# A nanobody against a Bacillaceae transcriptional regulator

The target is a transcriptional regulator from Bacillaceae: MNILICSLLKGYIIRRKLRERIIMLKSKIKIRLAELDMKQQDLAEELGVTKQSLNAWVNGRSIPTLEMAFKIAVKLDCTVDDLFTYTED

The starting nanobody, numbered sequentially rather than by an antibody scheme: QVKLQESGGGLVQPGGSLRLSCASSVPLSSFFLLGWYRQAPGKQRELVAGIGVRGNTMYADSVKGRFTISRDDAKNTVFLQMNSLTTEDTAVYYCNAKQRLDGPIQKYWGQGTQVTVSS

Backbone model:
């Protein structure tokens, strides 16, 4: 029985879930794209990123770096605050 | 009562240039996005170019490097400079403006101006 491996995996899973809940950013990138009539794939090309990376940011599965968030805001003619909302409740 | 009026369309030979204008009845600063769309017969209307209130521009891949969108806020006019035209650019071109008031986003369209690129 590999009790130590199970404990390590449990700790990893708990830290991953806690990190996801601590980072409570809601992305409004999809809404802004719709306002501009811009396709998500066109934004990915403009930014020089994969469709998969952008899709993850749009759907909140991951968070872009701060620098990338500003690049996205510039490309979408807005501010970072227009694209992301943070809640602590 | 927002009104948009396009002008500057016409017949031009391949390789030629045209400049489209779109006059607004209200200040351009009241819109968060101004743009040009086009629709060829039997095709869907597509975005050609857009310009935001902060000055960022957007272009369809098919027109990048050939078309330039600009705005003159003093004249309440948006422009589309079209260079190196090809027959694939033949379409009705529409001015579009989007405004955020106290409710849903309002979208305004001009009546369109015909651009025909033909030998």
């Amino acid at each position: 029985m590999n009790i130590l491996i199970c404990s390590l995996l449990k700790g990893y899973i708990i830290r991953r879930k806690l990190r996801e809940r601590i980072i409570m950013l809601k992305s409004k990138i999809k809404i802004r794209l719709a306002e501009l009539d811009m396709k998500q794939q066109d934004l990915a090309e403009e930014l020089g990123v994969t469709k998969q990376s952008l899709n993850a940011w749009v759907n909140g599965r991951s968070i872009p770096t701060l620098e990338m968030a500003f690049k996205i805001a510039v490309k979408l003619d807005c501010t970072v605050d227009d694209l992301f909302t943070y809640t602590e409740d | 009562q927002v009104k948009l009026q396009e002008s500057g369309g016409g017949l031009v030979q391949p390789g030629g240039s045209l400049r489209l204008s779109c006059a607004s009845s209200v200040p351009l600063s009241s819109f968060f996005l101004l743009g040009w769309y086009r629709q060829a017969p039997g095709k869907q209307r597509e975005l050609v170019a857009g310009i935001g209130v902060r000055g960022n521009t957007m272009y369809a891949d098919s027109v990048k490097g050939r078309f330039t969108i600009s705005r003159d806020d003093a004249k309440n006019t948006v422009f589309l400079q079209m260079n190196s035209l090809t027959t694939e650019d033949t379409a009705v071109y529409y001015c579009n403006a989007k405004q955020r008031l106290d409710g849903p986003i309002q979208k305004y369209w001009g009546q369109g101006t015909q651009v025909t690129v033909s030998s």

All structures and binding effects described here are computed by a model, not measured.

## Mutant 1: G55Q, M58R, K98T

With G55Q and M58R in CDR2 and K98T in CDR3, computed binding goes down sharply. In the parent sequence, the G55 backbone hydrogen-bonds to target D77, M58 rests on target L36 and M38, and K98 bonds to the target's E35 backbone. Arginine may suit the nonpolar patch poorly, but the mutant cannot be placed reliably and no change is isolated.

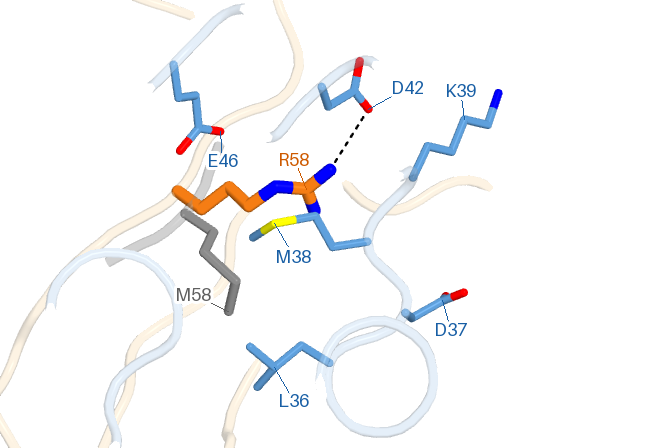
M58R near target L36, D37 and M38, with the old side chain gray, the new one orange and target residues blue. These views use one predicted model apiece and draw its polar contacts as dashes; only those that persist from model to model count as bonds in the text.

## Mutant 2: F32W, R100G, I105R

F32W in CDR1, with R100G and I105R in CDR3, makes the nanobody far less likely to bind, by the model. All three original residues meet target E35, R100 through a salt bridge that glycine cannot form. No convincing complex remains.

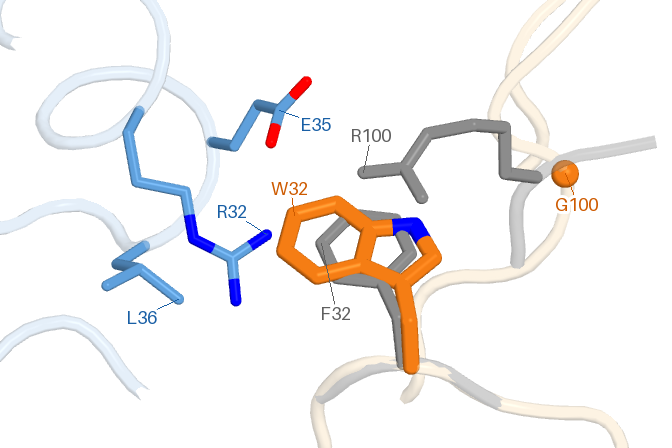
F32W and R100G, overlaid on the parent's pose, near target R32, E35 and L36.

## Mutant 3: N56T

N56T in CDR2 raises computed binding. Like asparagine, threonine lies against target K75 and D77 and bonds to D77 through its backbone. Its side chain, however, bonds to the target backbone at V74 instead of K75 and adds a hydrogen bond to D77. The short, hydroxyl-bearing residue probably fits this spot more closely. This mutant becomes the parent sequence.

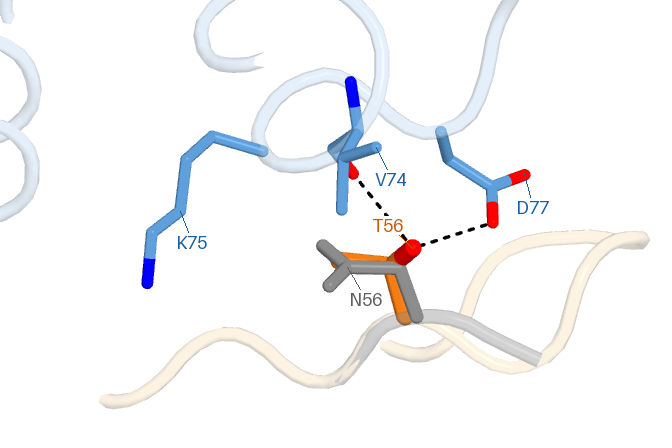
N56T beside target V74, K75 and D77.

## Mutant 4: R54I, R100K, I105V

Combining R54I in CDR2 with R100K and I105V sends computed binding far down. The parent's R54 lies along target D77 and C78, while R100 and I105 engage target E35. Although both CDR3 changes are conservative, the model finds no dependable arrangement.

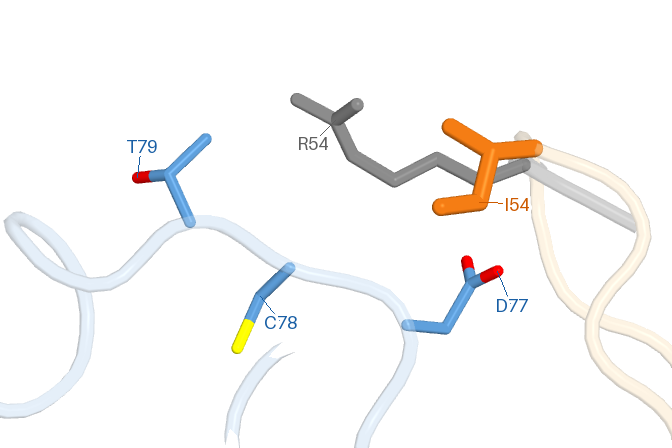
R54I beside target D77, C78 and T79.

## Mutant 5: R54I

On its own, R54I lowers computed binding steeply. It is enough to leave the docking uncertain. A branched side chain may disturb the loop at target D77 and C78 in this parent, though the contacts do not explain so large a loss.

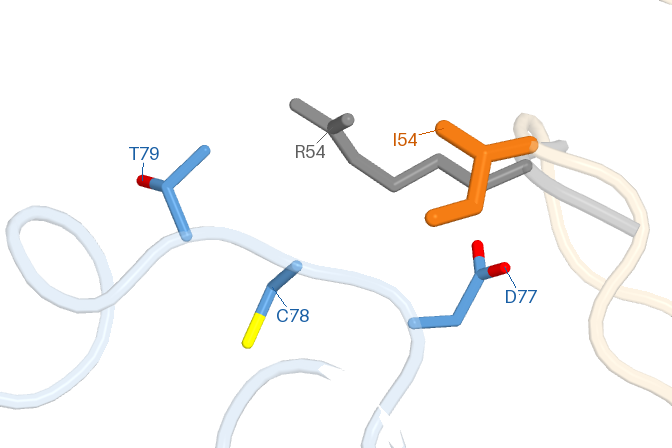
The single change R54I, with target D77, C78 and T79.

## Mutant 6: R54I, M58W, I105V

When R54I comes with M58W and I105V, computed binding goes down, though less severely. I54 keeps the backbone bond to target D77 but leaves C78, and V105 loses touch with target E35. W58 spreads over target L36, M38, L76 and D77 and bonds to the K75 backbone. This broad contact may offset some of the cost of R54I.

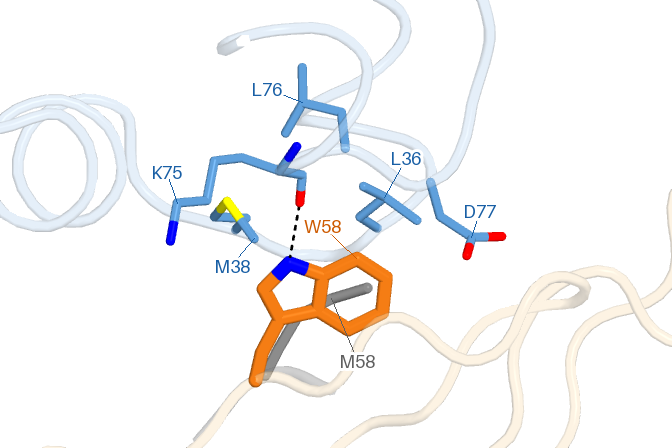
M58W among target L36, M38, K75, L76 and D77.

## Mutant 7: G55Q, T56Q, I105V

The mutant carrying G55Q, T56Q and I105V is much less likely to bind, by the model. The parent's small G55 and T56 both hydrogen-bond to target D77, and glutamines may crowd that close approach. There is no trustworthy structure to confirm this.

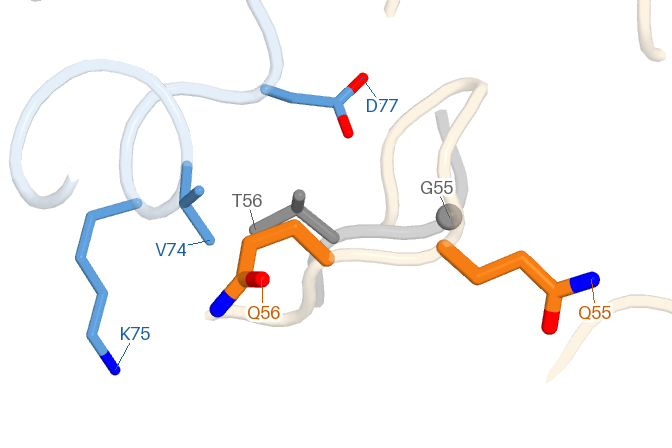
T56Q and G55Q near target V74, K75 and D77.

## Mutant 8: F32N, R54Q, G55E

Computed binding falls heavily with F32N, R54Q and G55E. The ring that covered target E35 is gone, and an acid replaces the glycine next to target D77. Lost packing and charge repulsion are both plausible causes, but the mutant's placement is unresolved.

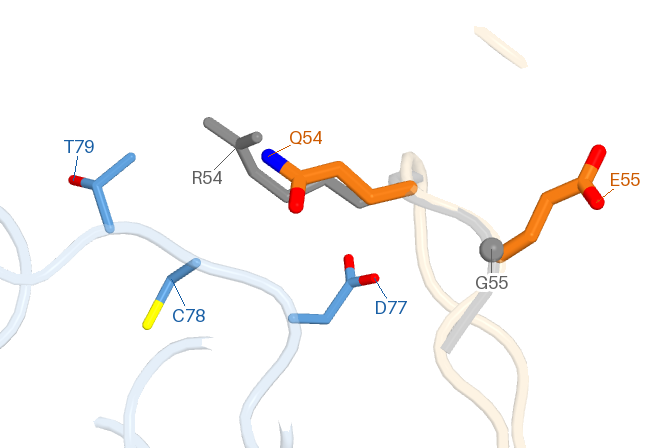
R54Q and G55E, overlaid on the parent's pose, near target D77, C78 and T79.

## Mutant 9: F32P

F32P brings a large drop in computed binding. Proline removes the aromatic surface that rested on target E35 and also constrains the CDR1 backbone. Either effect could explain why the complex is no longer well defined.

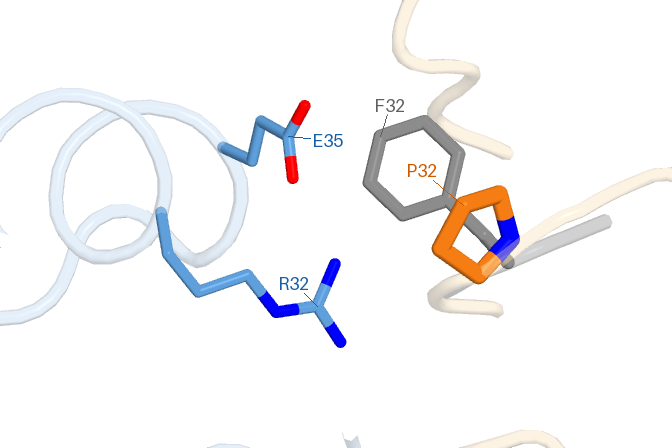
F32P beside target R32 and E35.

## Mutant 10: G52D, T56D, K98W

By the model, G52D, T56D and K98W together make binding far less likely. In the parent's CDR2, G52 grazes target D77 and T56 bonds to it, so the new aspartates would probably be repelled. K98W also removes the amine near target E35. No clear binding mode emerges to separate these effects.

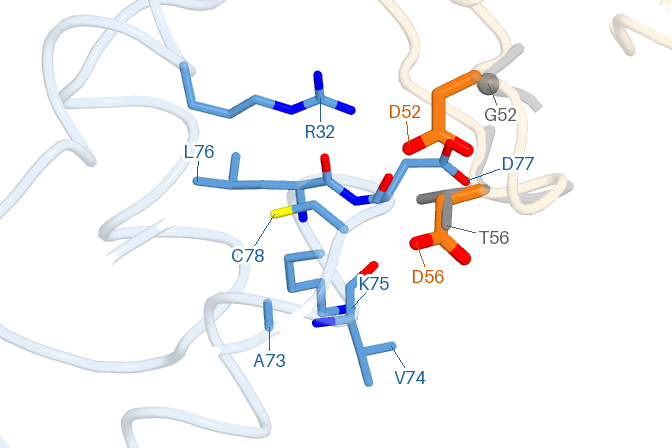
T56D and G52D, overlaid on the parent's pose, near target V74, K75 and D77.

## Mutant 11: R100Q

After R100Q, computed binding goes far down. R100 forms a salt bridge with target E35 while sitting near the like-charged target R32. Neutral glutamine gives up both interactions and the docking becomes unreliable, which suggests that the attraction outweighs the repulsion.

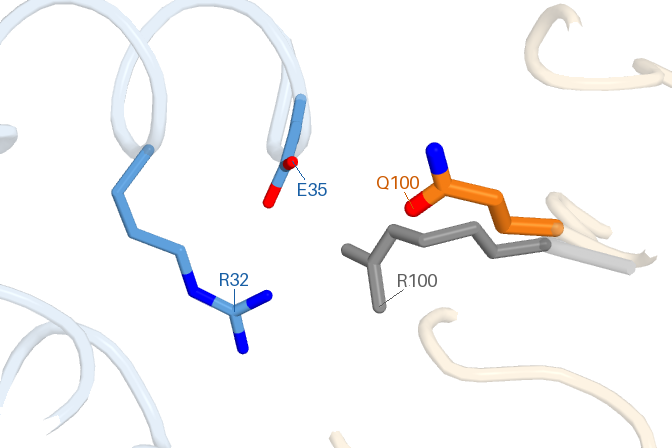
R100Q beside target R32 and E35.

## Mutant 12: F32L, V53P, R54H

F32L, V53P and R54H greatly reduce computed binding. The parent's V53 and R54 bond to target D77 through the CDR2 backbone, and proline has no amide hydrogen to donate. Leucine may also cover target E35 less well. Without a credible complex, the causes remain entangled.

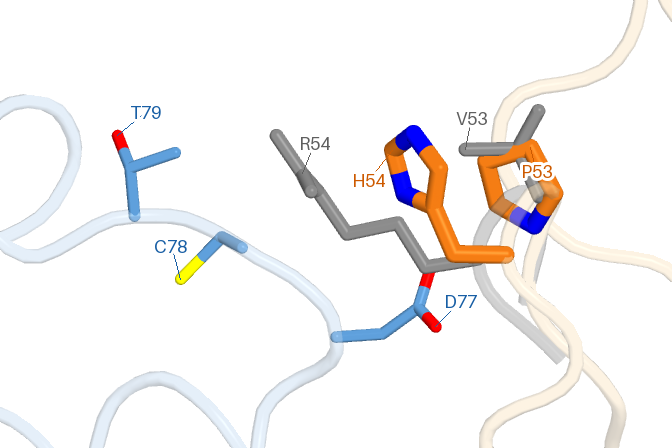
R54H and V53P, overlaid on the parent's pose, near target D77, C78 and T79.

## Mutant 13: Q99E

Q99E in CDR3 leaves computed binding essentially unchanged. Neither residue makes lasting contact with the target, which probably explains why an acid is tolerated here. The change is not kept.

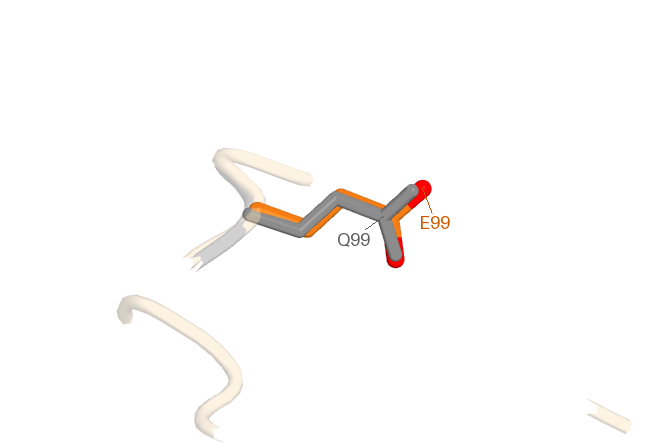
Q99E, with no target residue close enough to be drawn.

## Mutant 14: K98N

With K98N, the nanobody is far less likely to bind, by the model. Lysine reaches the backbone of target E35, in an acidic stretch. Asparagine may lack the length or the charge needed there, and the model cannot settle on a complex.

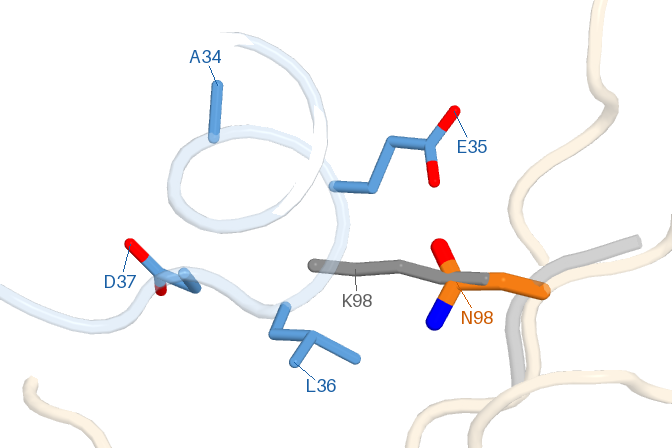
K98N, overlaid on the parent's pose, near target A34, E35, L36 and D37.

## Mutant 15: L33A, V53R, M58W

With L33A in CDR1 and V53R and M58W in CDR2, computed binding goes up sharply. W58 covers target L36 and M38, as methionine did, and adds a hydrogen bond to the L36 backbone. A33 only brushes target L36, where leucine packed, and R53 keeps the backbone bond to target D77. Elsewhere, F32 gains contact with target L36, and K98 trades its bond to the target's E35 backbone for a salt bridge with D37.

Alanine may make room for tryptophan, and arginine may complement the acidic surface, but no change can be credited alone. All three join N56T in the new parent sequence.

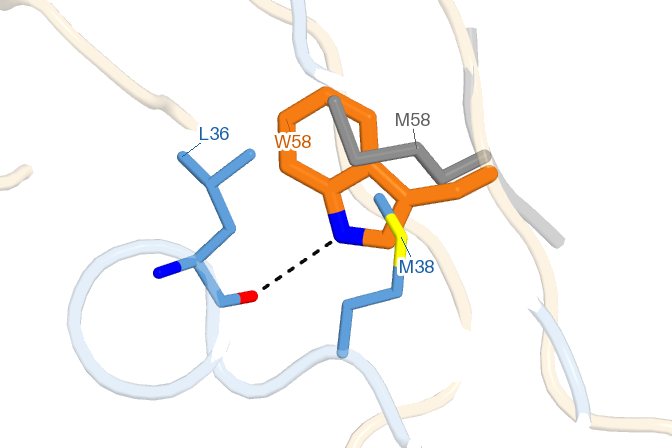
M58W against target L36 and M38.

## Mutant 16: A33W, T56N, K98R

A33W, T56N and K98R drive computed binding far down. The nanobody shifts: W33 lies on target L36 and M38, while W58 loses its packing and hydrogen bond at L36, suggesting that the tryptophans compete for one patch. N56 lacks threonine's bond to the target's V74 backbone. R98 preserves the salt bridge with target D37, but framework Y37 no longer packs against that aspartate.

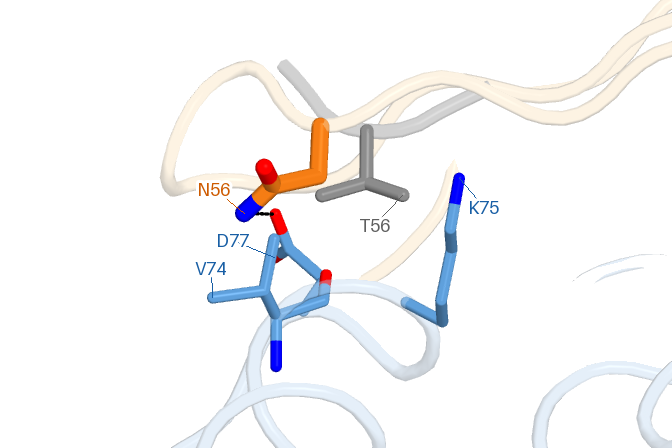
T56N beside target V74, K75 and D77.

## Mutant 17: F32L

F32L makes binding less likely, by the model. Phenylalanine rests on target E35 and L36, whereas leucine merely skims these and target R32 and D77. Hydrophobicity alone seems insufficient without the ring's broad face.

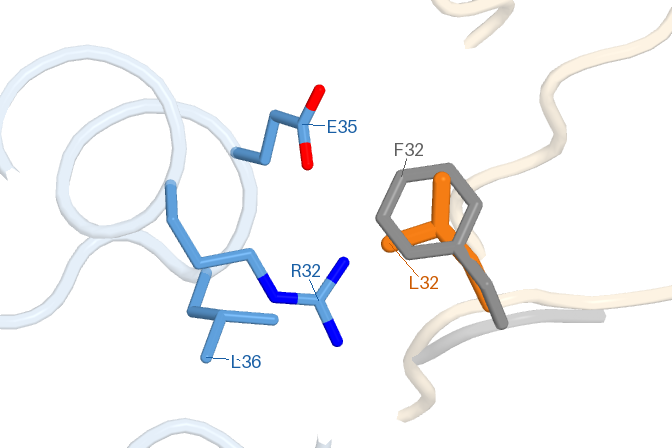
F32L near target R32, E35 and L36.

## Mutant 18: R53V, R54Q, Y59S

Computed binding goes down with the CDR2 changes R53V, R54Q and Y59S. V53 and Q54 retain their backbone bonds to target D77, but G55 loses its own, and Q54 no longer reaches target C78. Position 59 remains at the fringe of target D42. A loosened loop or reduced positive charge could be responsible.

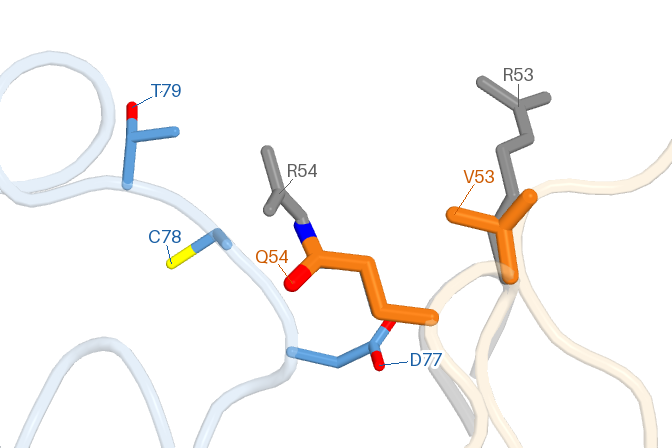
R54Q and R53V near target D77, C78 and T79.

## Mutant 19: R54L

Computed binding holds about level with R54L. Leucine gives up target C78 but keeps the packing and backbone bond at D77, so this parent apparently does not need arginine here. The contrast with R54I could reflect side-chain shape or the different parent sequence. The change is not carried forward.

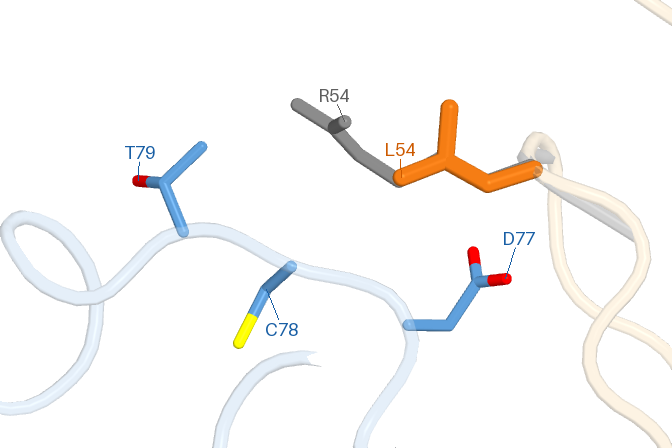
R54L beside target D77, C78 and T79.

## The final design and what the target favors

The best design is mutant 15, carrying L33A, V53R, N56T and M58W. It has a confidently predicted interface and is far more likely to bind than the starting nanobody, by the model.

Its sequence: QVKLQESGGGLVQPGGSLRLSCASSVPLSSFFALGWYRQAPGKQRELVAGIGRRGTTWYADSVKGRFTISRDDAKNTVFLQMNSLTTEDTAVYYCNAKQRLDGPIQKYWGQGTQVTVSS

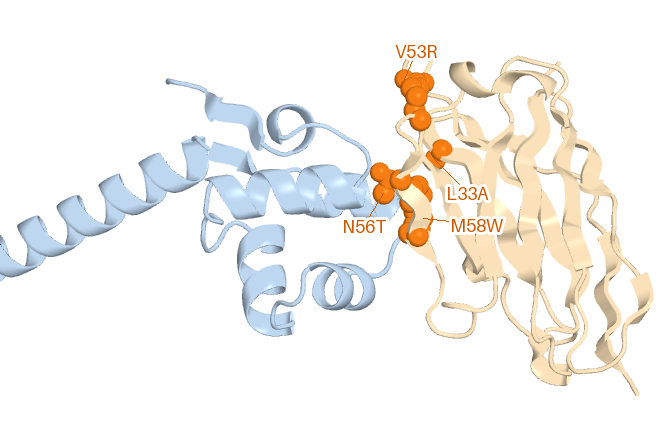
The final complex, with the target pale blue, the nanobody pale orange and side chains that differ from the start as orange spheres.

The predictions favor a CDR2 whose backbone, from binder positions 53 to 56, hydrogen-bonds to target D77, with glycine retained at 55 and threonine at 56. In the final design, position 54 accepts arginine or leucine. Around target E35, L36 and M38, they favor phenylalanine at binder position 32 and tryptophan at 58, the latter in company with a small residue at 33 and arginine at 53. Long, positive side chains suit the target's acids: binder K98 pairs with D37 and R100 with E35. Framework Y37 and K64 also meet target D37 and E46, respectively, but are untested.

The predictions disfavor neutral replacements at binder positions 98 and 100, loss of the ring at 32, and isoleucine at 54. On the weaker evidence of combined changes, they also argue against acidic or larger residues at 55 and 56, proline at 53, and tryptophans at both 33 and 58.